Researcher: The target is a bacterial hemerythrin family protein: MSAIAWNDELELGLPLVDEQHRRLIDRYNELAAAYRRREPDDDLAQRLGILLECAVVHFNSEEALMASLGYAGLEEHREEHQDLLQRVRRFQAALAEGRQTITLPVLQYLQHWLLGHVRGADSDFARAARRLAAEALVAQPS

The starting antibody Fv, numbered sequentially along each chain, is: VH: EVQLVESGGGLVQPGGSLRLSCAASGFDVFDKKMHWVRQAPGKGLEWVASIRVYSERTYYADSVKGRFTISADTSKNTAYLQMNSLRAEDTAVYYCARLGDDRELDYWGQGTLVTVSS VL: DIQMTQSPSSLSASVGDRVTITCRASQSINNALAWYQQKPGKAPKLLIYSASSLQSGVPSRFSGSRSGTDFTLTISSLQPEDFATYYCQQGKRSPYTFGQGTKVEIK

A model of the two together, with the target as the first chain:
Amino acid sequence: MSAIAWNDELELGLPLVDEQHRRLIDRYNELAAAYRRREPDDDLAQRLGILLECAVVHFNSEEALMASLGYAGLEEHREEHQDLLQRVRRFQAALAEGRQTITLPVLQYLQHWLLGHVRGADSDFARAARRLAAEALVAQPS
Amino acid sequence: EVQLVESGGGLVQPGGSLRLSCAASGFDVFDKKMHWVRQAPGKGLEWVASIRVYSERTYYADSVKGRFTISADTSKNTAYLQMNSLRAEDTAVYYCARLGDDRELDYWGQGTLVTVSS
Amino acid sequence: DIQMTQSPSSLSASVGDRVTITCRASQSINNALAWYQQKPGKAPKLLIYSASSLQSGVPSRFSGSRSGTDFTLTISSLQPEDFATYYCQQGKRSPYTFGQGTKVEIK
């Protein structure tokens, strides 16, 4: 299980979003490291909860930015966020009931989701946001 | 440069199956939402299916739900459309296309013809 | 589902004419409206994205506009190569519906 190394491909050029993405990646890397150290299942579950809380804050902030700019992809982007949250919450319930444990495939899913979402959908938004912000400044009547 | 090349079209009997491929170059299908759009002879464009690979999210038109499956193989940078229980009304040219930053389909393949006939 | 009502279904025009094609969305799609041109036997080609932004390499005689849920494609001076079928599409959410198309024919 490899850590996600921050690199230029993850930088979107939106300082608040980039900072939040760094925090998410840090929480993921901490969970992955704890798994490699063979920390107890309860400790791994708590770390997953911390990652999820960080994700909720970020998703709300990102969606608010999209709404303020009139980004046309907001609804689909929100659906992607909600799908991940629902999957993780169902998994957390299974952890709490002893029906599941955090495994390598779970960590791989989270890693792939985080990388793909940042490089894909969030990158698409970042490019559109720069155009939308420029248009809003030009279009201001007064 | 960005290219999309469809393949796998052909003649098939009703109730049959066919798998279409969309080979991409110039970008990773992992990072982009991929679409299939079809056009029946003499008719307009109809969106069929979409995939966001990293999130495992797939989307289907009602006309194909339960019969078609969209998928991707990131190692081959290729999207697929598995078409089962084919009907005459599925006869069309099938295009793959990529979703651009502003929700437009910015690159299209050349299309592949699927004919469903007895 | 978001319905796209495109009109007219066909029109006849002469070289040099101003041509206007409209699409109405059944609900708000913000600026998630694209226009495509399709010639017989060819894949659709993107003309306009974000309702009014011109795709690179597309002649400036093409323009798009939006008023609420009403969208317009305008060709300011029709050229021989513009005889084709035009489609609008909403990109806001699935199903990503197209208008029915407008065939522009030579008069």
């Amino acid at each position: 299980m490899s850590a996600i190394a921050w690199n230029d491909e993850l930088e979107l050029g939106l300082p608040l979003v980039d900072e939040q993405h760094r925090r998410l990646i840090d929480r993921y890397n901490e969970l992955a490291a704890a798994y490699r150290r063979r920390e107890p299942d309860d400790d791994l579950a708590q770390r997953l909860g911390i990652l999820l809380e960080c994700a909720v804050v970020h998703f709300n902030s990102e969606e608010a930015l999209m709404a303020s700019l009139g980004y046309a992809g907001l609804e689909e982007h929100r659906e992607e966020h909600q799908d991940l949250l629902q999957r993780v919450r169902r998994f957390q319930a299974a952890l709490a009931e002893g029906r599941q444990t955090i495994t390598l495939p779970v960590l791989q899913y989270l890693q792939h989701w985080l990388l793909g979402h940042v490089r894909g959908a969030d990158s698409d938004f970042a490019r559109a946001a720069r155009r939308l912000a420029a248009e809003a400044l030009v279009a201001q009547p007064s | 440069e960005v290219q999309l090349v469809e393949s796998g079209g052909g003649l098939v009997q009703p109730g049959g199956s066919l798998r279409l491929s969309c080979a991409a170059s110039g970008f990773d299908v992992f990072d982009k939402k991929m679409h299939w759009v079809r056009q029946a002879p003499g008719k307009g464009l109809e969106w069929v299916a979409s995939i966001r690979v990293y999130s495992e999210r797939t989307y289907y038109a009602d006309s194909v739900k339960g019969r078609f499956t969209i998928s991707a193989d990131t190692s081959k940078n290729t999207a697929y459309l598995q078409m089962n229980s084919l009907r005459a009304e599925d006869t069309a040219v099938y295009y793959c296309a990529r979703l651009g930053d502003d929700r437009e389909l910015d690159y299209w393949g050349q299309g592949t013809l699927v004919t469903v006939s007895s | 589902d978001i319905q796209m009502t495109q009109s007219p279904s066909s029109l006849s025009a002469s070289v040099g004419d101003r041509v206007t094609i409209t699409c109405r969305a059944s609900q708000s799609i913000n600026n998630a409206l694209a226009w495509y041109q399709q010639k017989p036997g060819k894949a659709p080609k993107l003309l306009i994205y974000s309702a009014s932004s011109l795709q690179s390499g597309v002649p400036s005689r093409f323009s798009g506009s939006r008023s609420g849920t009403d969208f317009t494609l305008t060709i300011s001076s029709l050229q021989p190569e513009d005889f084709a079928t035009y489609y609008c599409q909403q990109g806001k959410r699935s199903p990503y519906t197209f208008g029915q198309g407008t065939k522009v024919e030579i008069k």

Modeller: All structures and binding outcomes here are computed predictions, not measurements.

Researcher: What does D to I at VH position 31 do?

Modeller: Computed binding goes up sharply, and this variant becomes the incumbent, the design that further mutations build on. In CDR-H1, D31 forms a salt bridge with target R119, whereas I31 packs against that arginine. A carboxylate is costly to strip of water, so the bridge may not repay that cost.

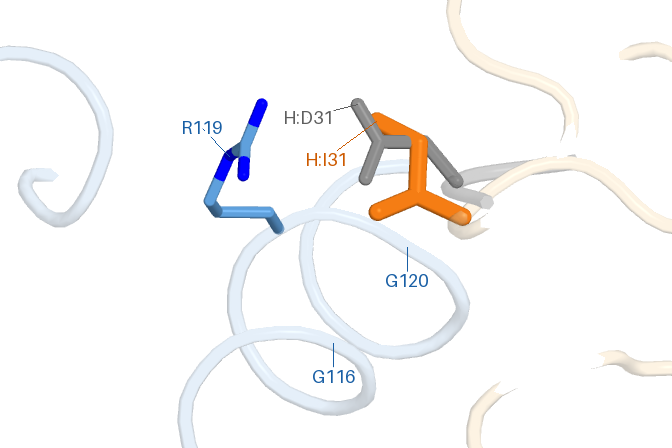
D to I at VH position 31 beside target G116, R119 and G120, with the old side chain gray, the new one orange and target residues blue. In every panel, a dashed line is a polar contact in that particular model; the text counts only contacts that most of the models share.

Researcher: How about Y to W at VH position 54 with D to Q at VH position 101?

Modeller: The pair scores below the incumbent and is dropped. In CDR-H2, W54 packs more broadly, reaching target W113, but lacks tyrosine's hydrogen bonds to target E80 and the A121 backbone. In CDR-H3, Q101 removes a like-charge pairing with target D124 but reduces the salt bridge with target R127 to a hydrogen bond. Either mutation could be responsible.

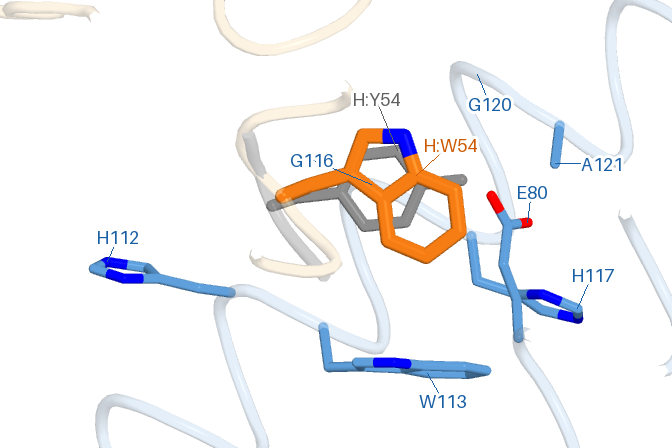
Y to W at VH position 54, with target E80, W113, H117 and A121.

Researcher: And K to L at VH position 33 with S to R at VL position 53?

Modeller: The predicted effect is neutral, so the incumbent stays. VH L33 gives up the salt bridge to target E76 and only grazes it. VL R53 gains a bridge to target E135, but sits near the positive target R131. Gains and losses may cancel.

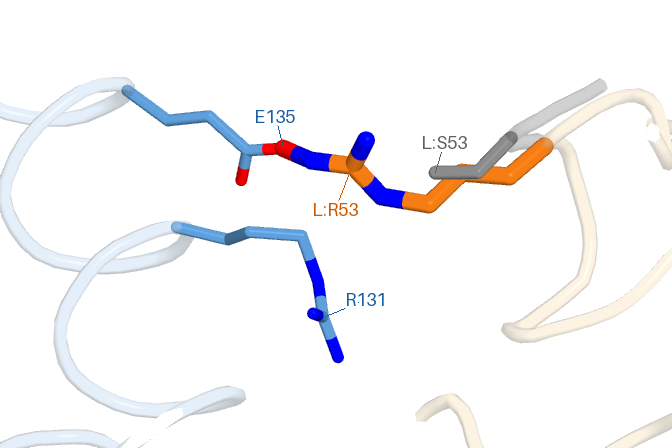
S to R at VL position 53, with target R131 and E135.

Researcher: What happens with I to T at VH position 31?

Modeller: It scores level with the incumbent, and I31 is kept. Threonine rests against target R119 as isoleucine does. Both are uncharged and beta-branched, which suggests that the earlier gain comes from that shape or from removing the charge, more than from strong hydrophobicity.

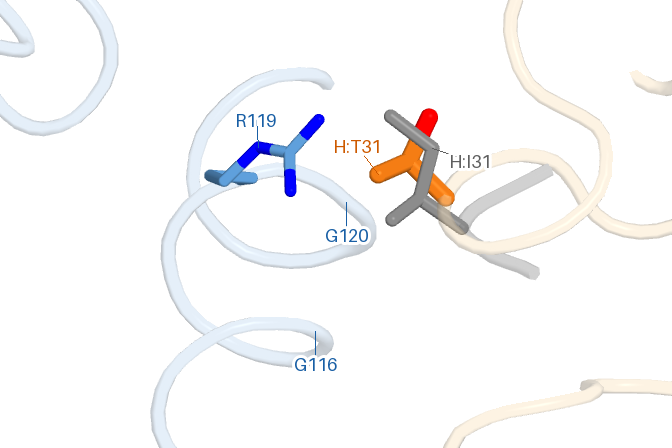
I to T at VH position 31, with target G116, R119 and G120.

Researcher: What about Y to Q at VH position 54?

Modeller: Computed binding goes down steeply, so Y54 remains. Its ring lies against target E80, G116 and H117, and glycine, lacking a side chain, probably leaves a patch of helix that suits a flat aromatic. The glutamine variant cannot be placed reliably on the target, so its contacts are unknown.

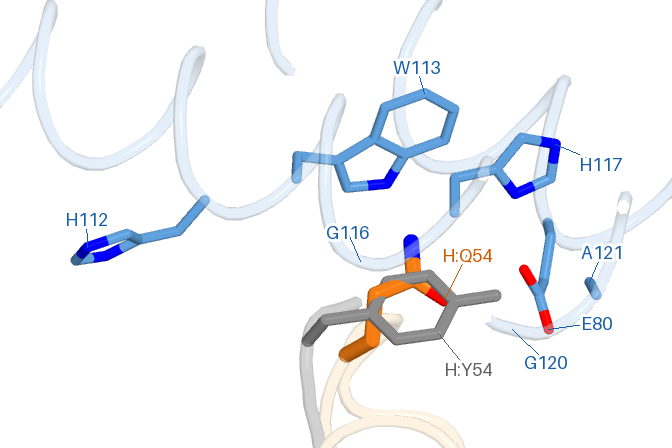
Y to Q at VH position 54, with target E80, G116, H117 and A121.

Researcher: And N to R at VL position 30?

Modeller: Computed binding hardly moves, and the mutation is set aside. In CDR-L1, N30 has no consistent partner, and arginine merely brushes G70 in a target loop, apparently adding little.

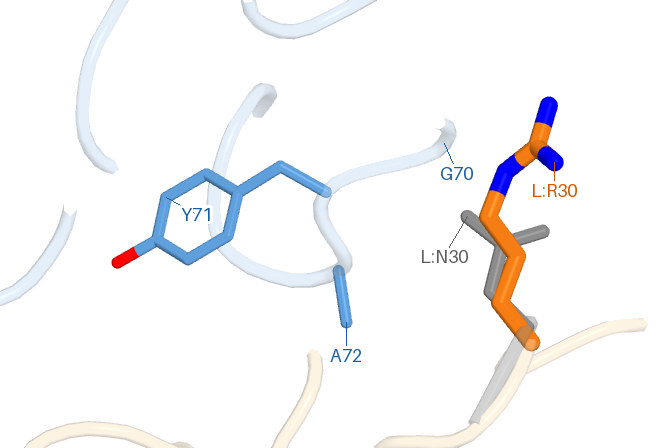
N to R at VL position 30, with target G70, Y71 and A72.

Researcher: How does Y to H at VH position 54 fare?

Modeller: It underperforms badly in silico and is discarded. Histidine still lies against target G116 and H117, but loses the packing on target E80 and the hydrogen bonds to E80 and the A121 backbone. A ring alone seems insufficient; tyrosine's reach and hydroxyl probably both matter.

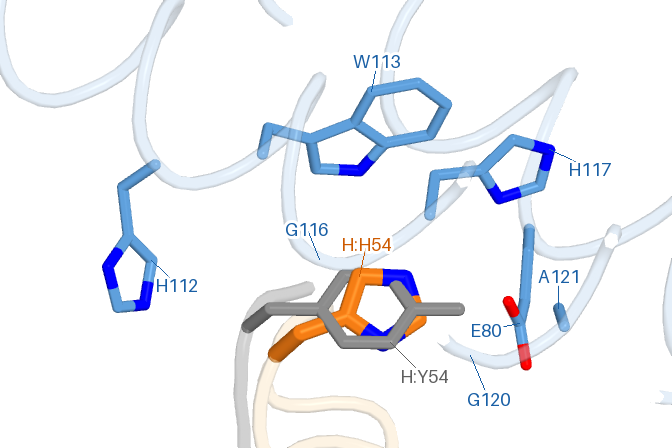
Y to H at VH position 54, with target E80, G116, H117 and A121.

Researcher: What of D to Y at VH position 101 with Y to H at VL position 96?

Modeller: That variant roughly ties with the incumbent and is not adopted. VH Y101 keeps the packing on target D124 and R127, shedding both the repulsion from the first and the salt bridge to the second, perhaps an even trade. VL H96 retains the hydrogen bond to target E76 but loses the packing there.

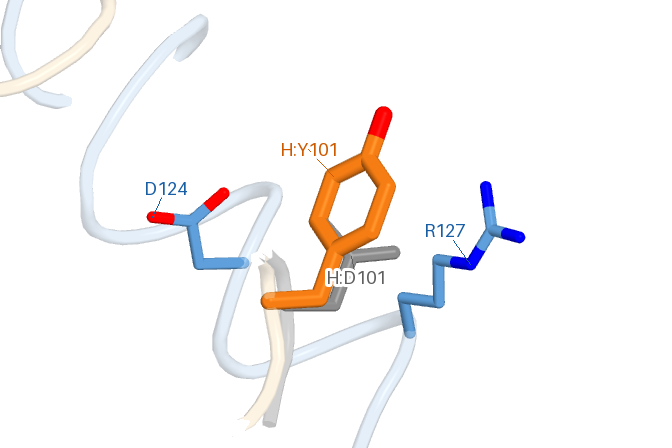
D to Y at VH position 101, with target D124 and R127.

Researcher: And S to K at VH position 55 with R to K at VH position 57?

Modeller: The predicted effect is strongly negative, so neither is kept. K55 replaces serine's hydrogen bond to target E80 with salt bridges to target E80 and D83. K57 keeps arginine's bridge to D83, but loses the packing there and the bridge to target E79. These contacts don't readily explain so large a drop, though lysine may be crowded where serine fits.

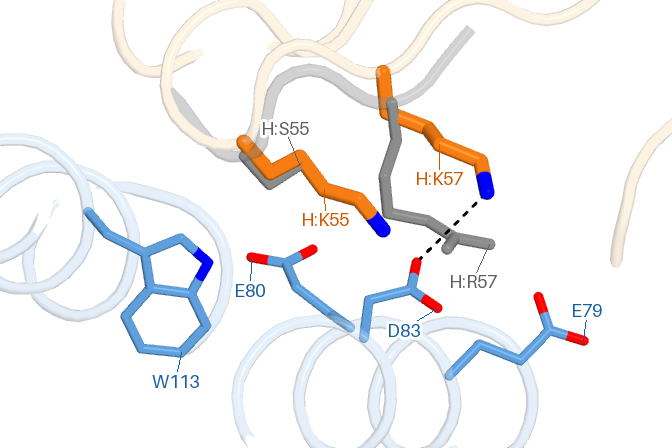
S to K at VH position 55 and R to K at VH position 57, with target E79, E80 and D83.

Researcher: What about N to S at VL position 30 with K to Y at VL position 92?

Modeller: This variant outperforms the incumbent in silico and replaces it. S30 packs against target A72, where asparagine has no stable contact. In CDR-L3, K92 only skims target A72, E75 and E76, while Y92 settles against E75. A closer fit plausibly helps, but the two contributions can't be separated.

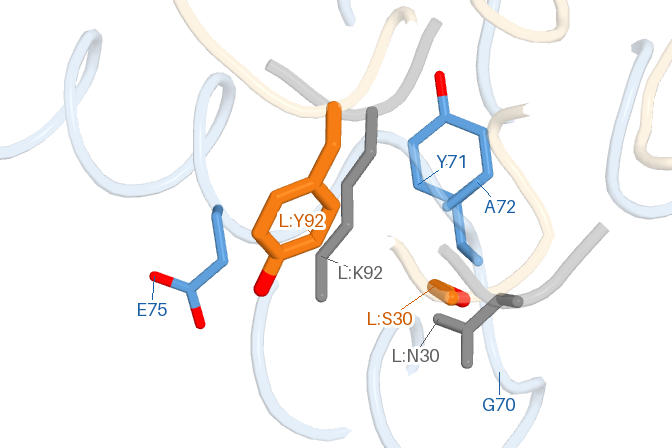
N to S at VL position 30 and K to Y at VL position 92, with target G70, A72 and E75.

Researcher: And R to M at VH position 57 with A to G at VL position 32?

Modeller: Computed binding goes up, and both mutations join the incumbent. VH M57 forfeits the salt bridge to target D83 but lies against both E80 and D83. VL position 32 scarcely meets target A72 either way, yet nearby VL S30 gains a hydrogen bond to the target G70 backbone, and VL Y92 now reaches A72. The benefit could come from methionine's packing, from glycine letting its neighbours settle, or both.

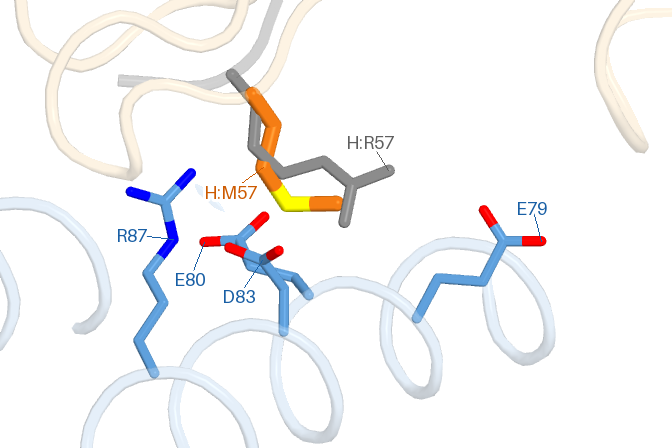
R to M at VH position 57, with target E79, E80, D83 and R87.

Researcher: What follows from E to L at VH position 56 with D to Y at VH position 102?

Modeller: The variant scores about the same, and the incumbent stands. L56 keeps the packing on target Y109 but loses the salt bridge and backbone hydrogen bond with target R87. Y102 exchanges a bridge to target R131 for packing on target A128 and R131. That packing, and a new bridge from VH R52 to target D124, may offset the losses.

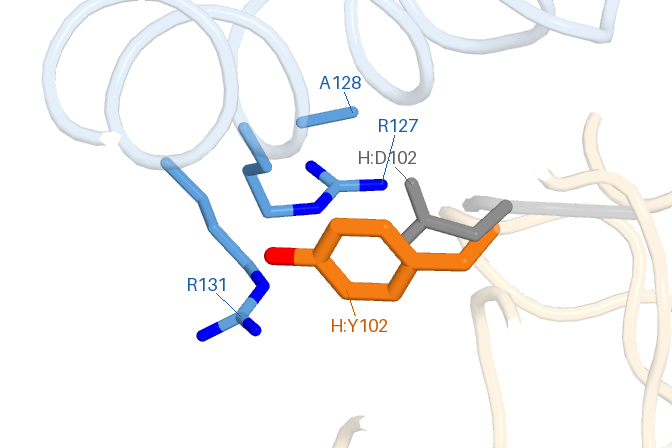
D to Y at VH position 102, with target R127, A128 and R131.

Researcher: How about R to G at VH position 52 with E to N at VH position 56?

Modeller: There is no appreciable predicted effect, and neither is carried forward. Both positions lose their hold, including the salt bridges from R52 to target E80 and from E56 to target R87. Other residues may compensate: VH K33 now bridges to E80, and VH Y59 packs against target E76 and hydrogen-bonds to target E79.

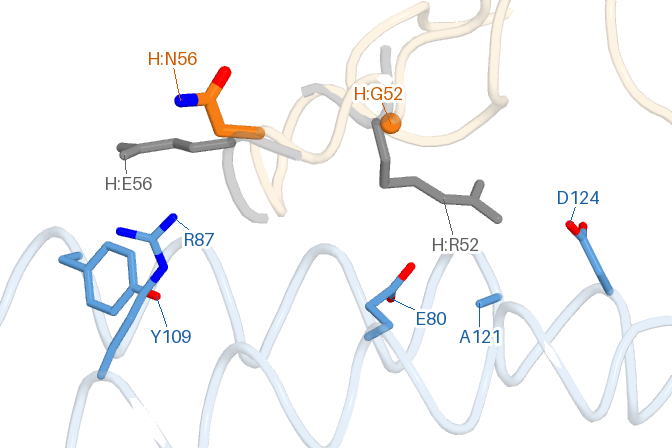
R to G at VH position 52 and E to N at VH position 56, with target E80, R87 and Y109.

Researcher: And Y to F at VL position 49?

Modeller: Computed binding is essentially unchanged, so Y49 stays. Either ring at this framework position lies against target R131, suggesting that the hydroxyl is dispensable here.

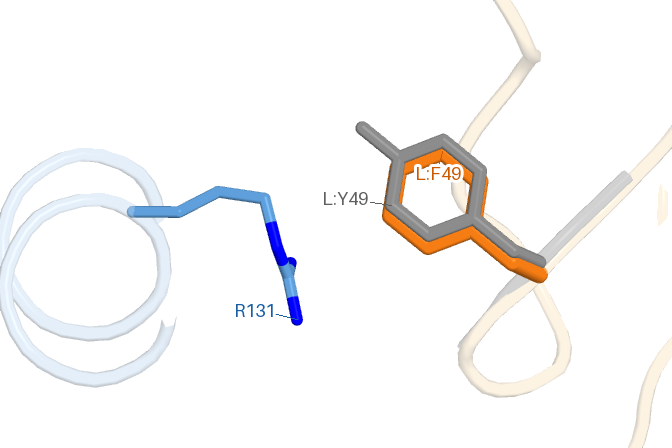
Y to F at VL position 49, with target R131.

Researcher: Which design is best overall?

Modeller: It carries VH I31 and M57 with VL S30, G32 and Y92. It scores far above the start, with a confidently predicted interface: VH: EVQLVESGGGLVQPGGSLRLSCAASGFDVFIKKMHWVRQAPGKGLEWVASIRVYSEMTYYADSVKGRFTISADTSKNTAYLQMNSLRAEDTAVYYCARLGDDRELDYWGQGTLVTVSS VL: DIQMTQSPSSLSASVGDRVTITCRASQSISNGLAWYQQKPGKAPKLLIYSASSLQSGVPSRFSGSRSGTDFTLTISSLQPEDFATYYCQQGYRSPYTFGQGTKVEIK

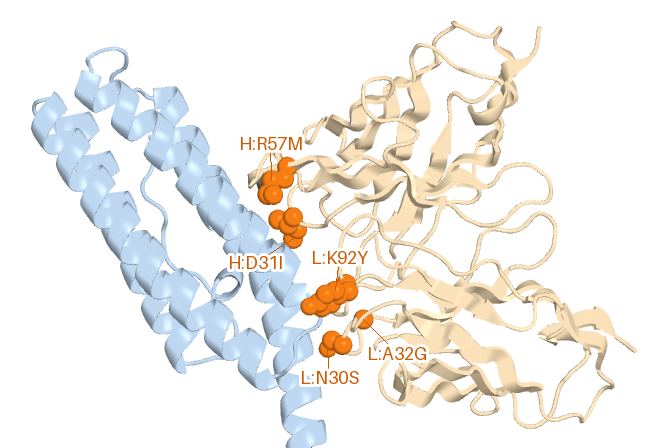
The final complex, with the target pale blue, the binder pale orange and side chains that differ from the start as orange spheres.

Researcher: What does this target want from a binder?

Modeller: Above all, the predictions favor tyrosine at VH position 54, lying against target G116 and H117 and hydrogen-bonding to target E80 and the A121 backbone. They also favor uncharged isoleucine or threonine at VH position 31, against target R119. Two pairs help as units: VL S30 with Y92, around target G70, A72 and E75, and VH M57, on target E80 and D83, with VL G32.

Salt bridges run across the interface, but those from VH positions 33, 52, 56, 101 and 102 can each be lost in some paired variant with little change in computed binding. The predictions argue against glutamine or histidine at VH position 54, VH W54 combined with Q101, and lysines at VH positions 55 and 57 together. Although this surface is highly charged, close packing and well-placed hydrogen bonds appear to count for more than added opposite charges.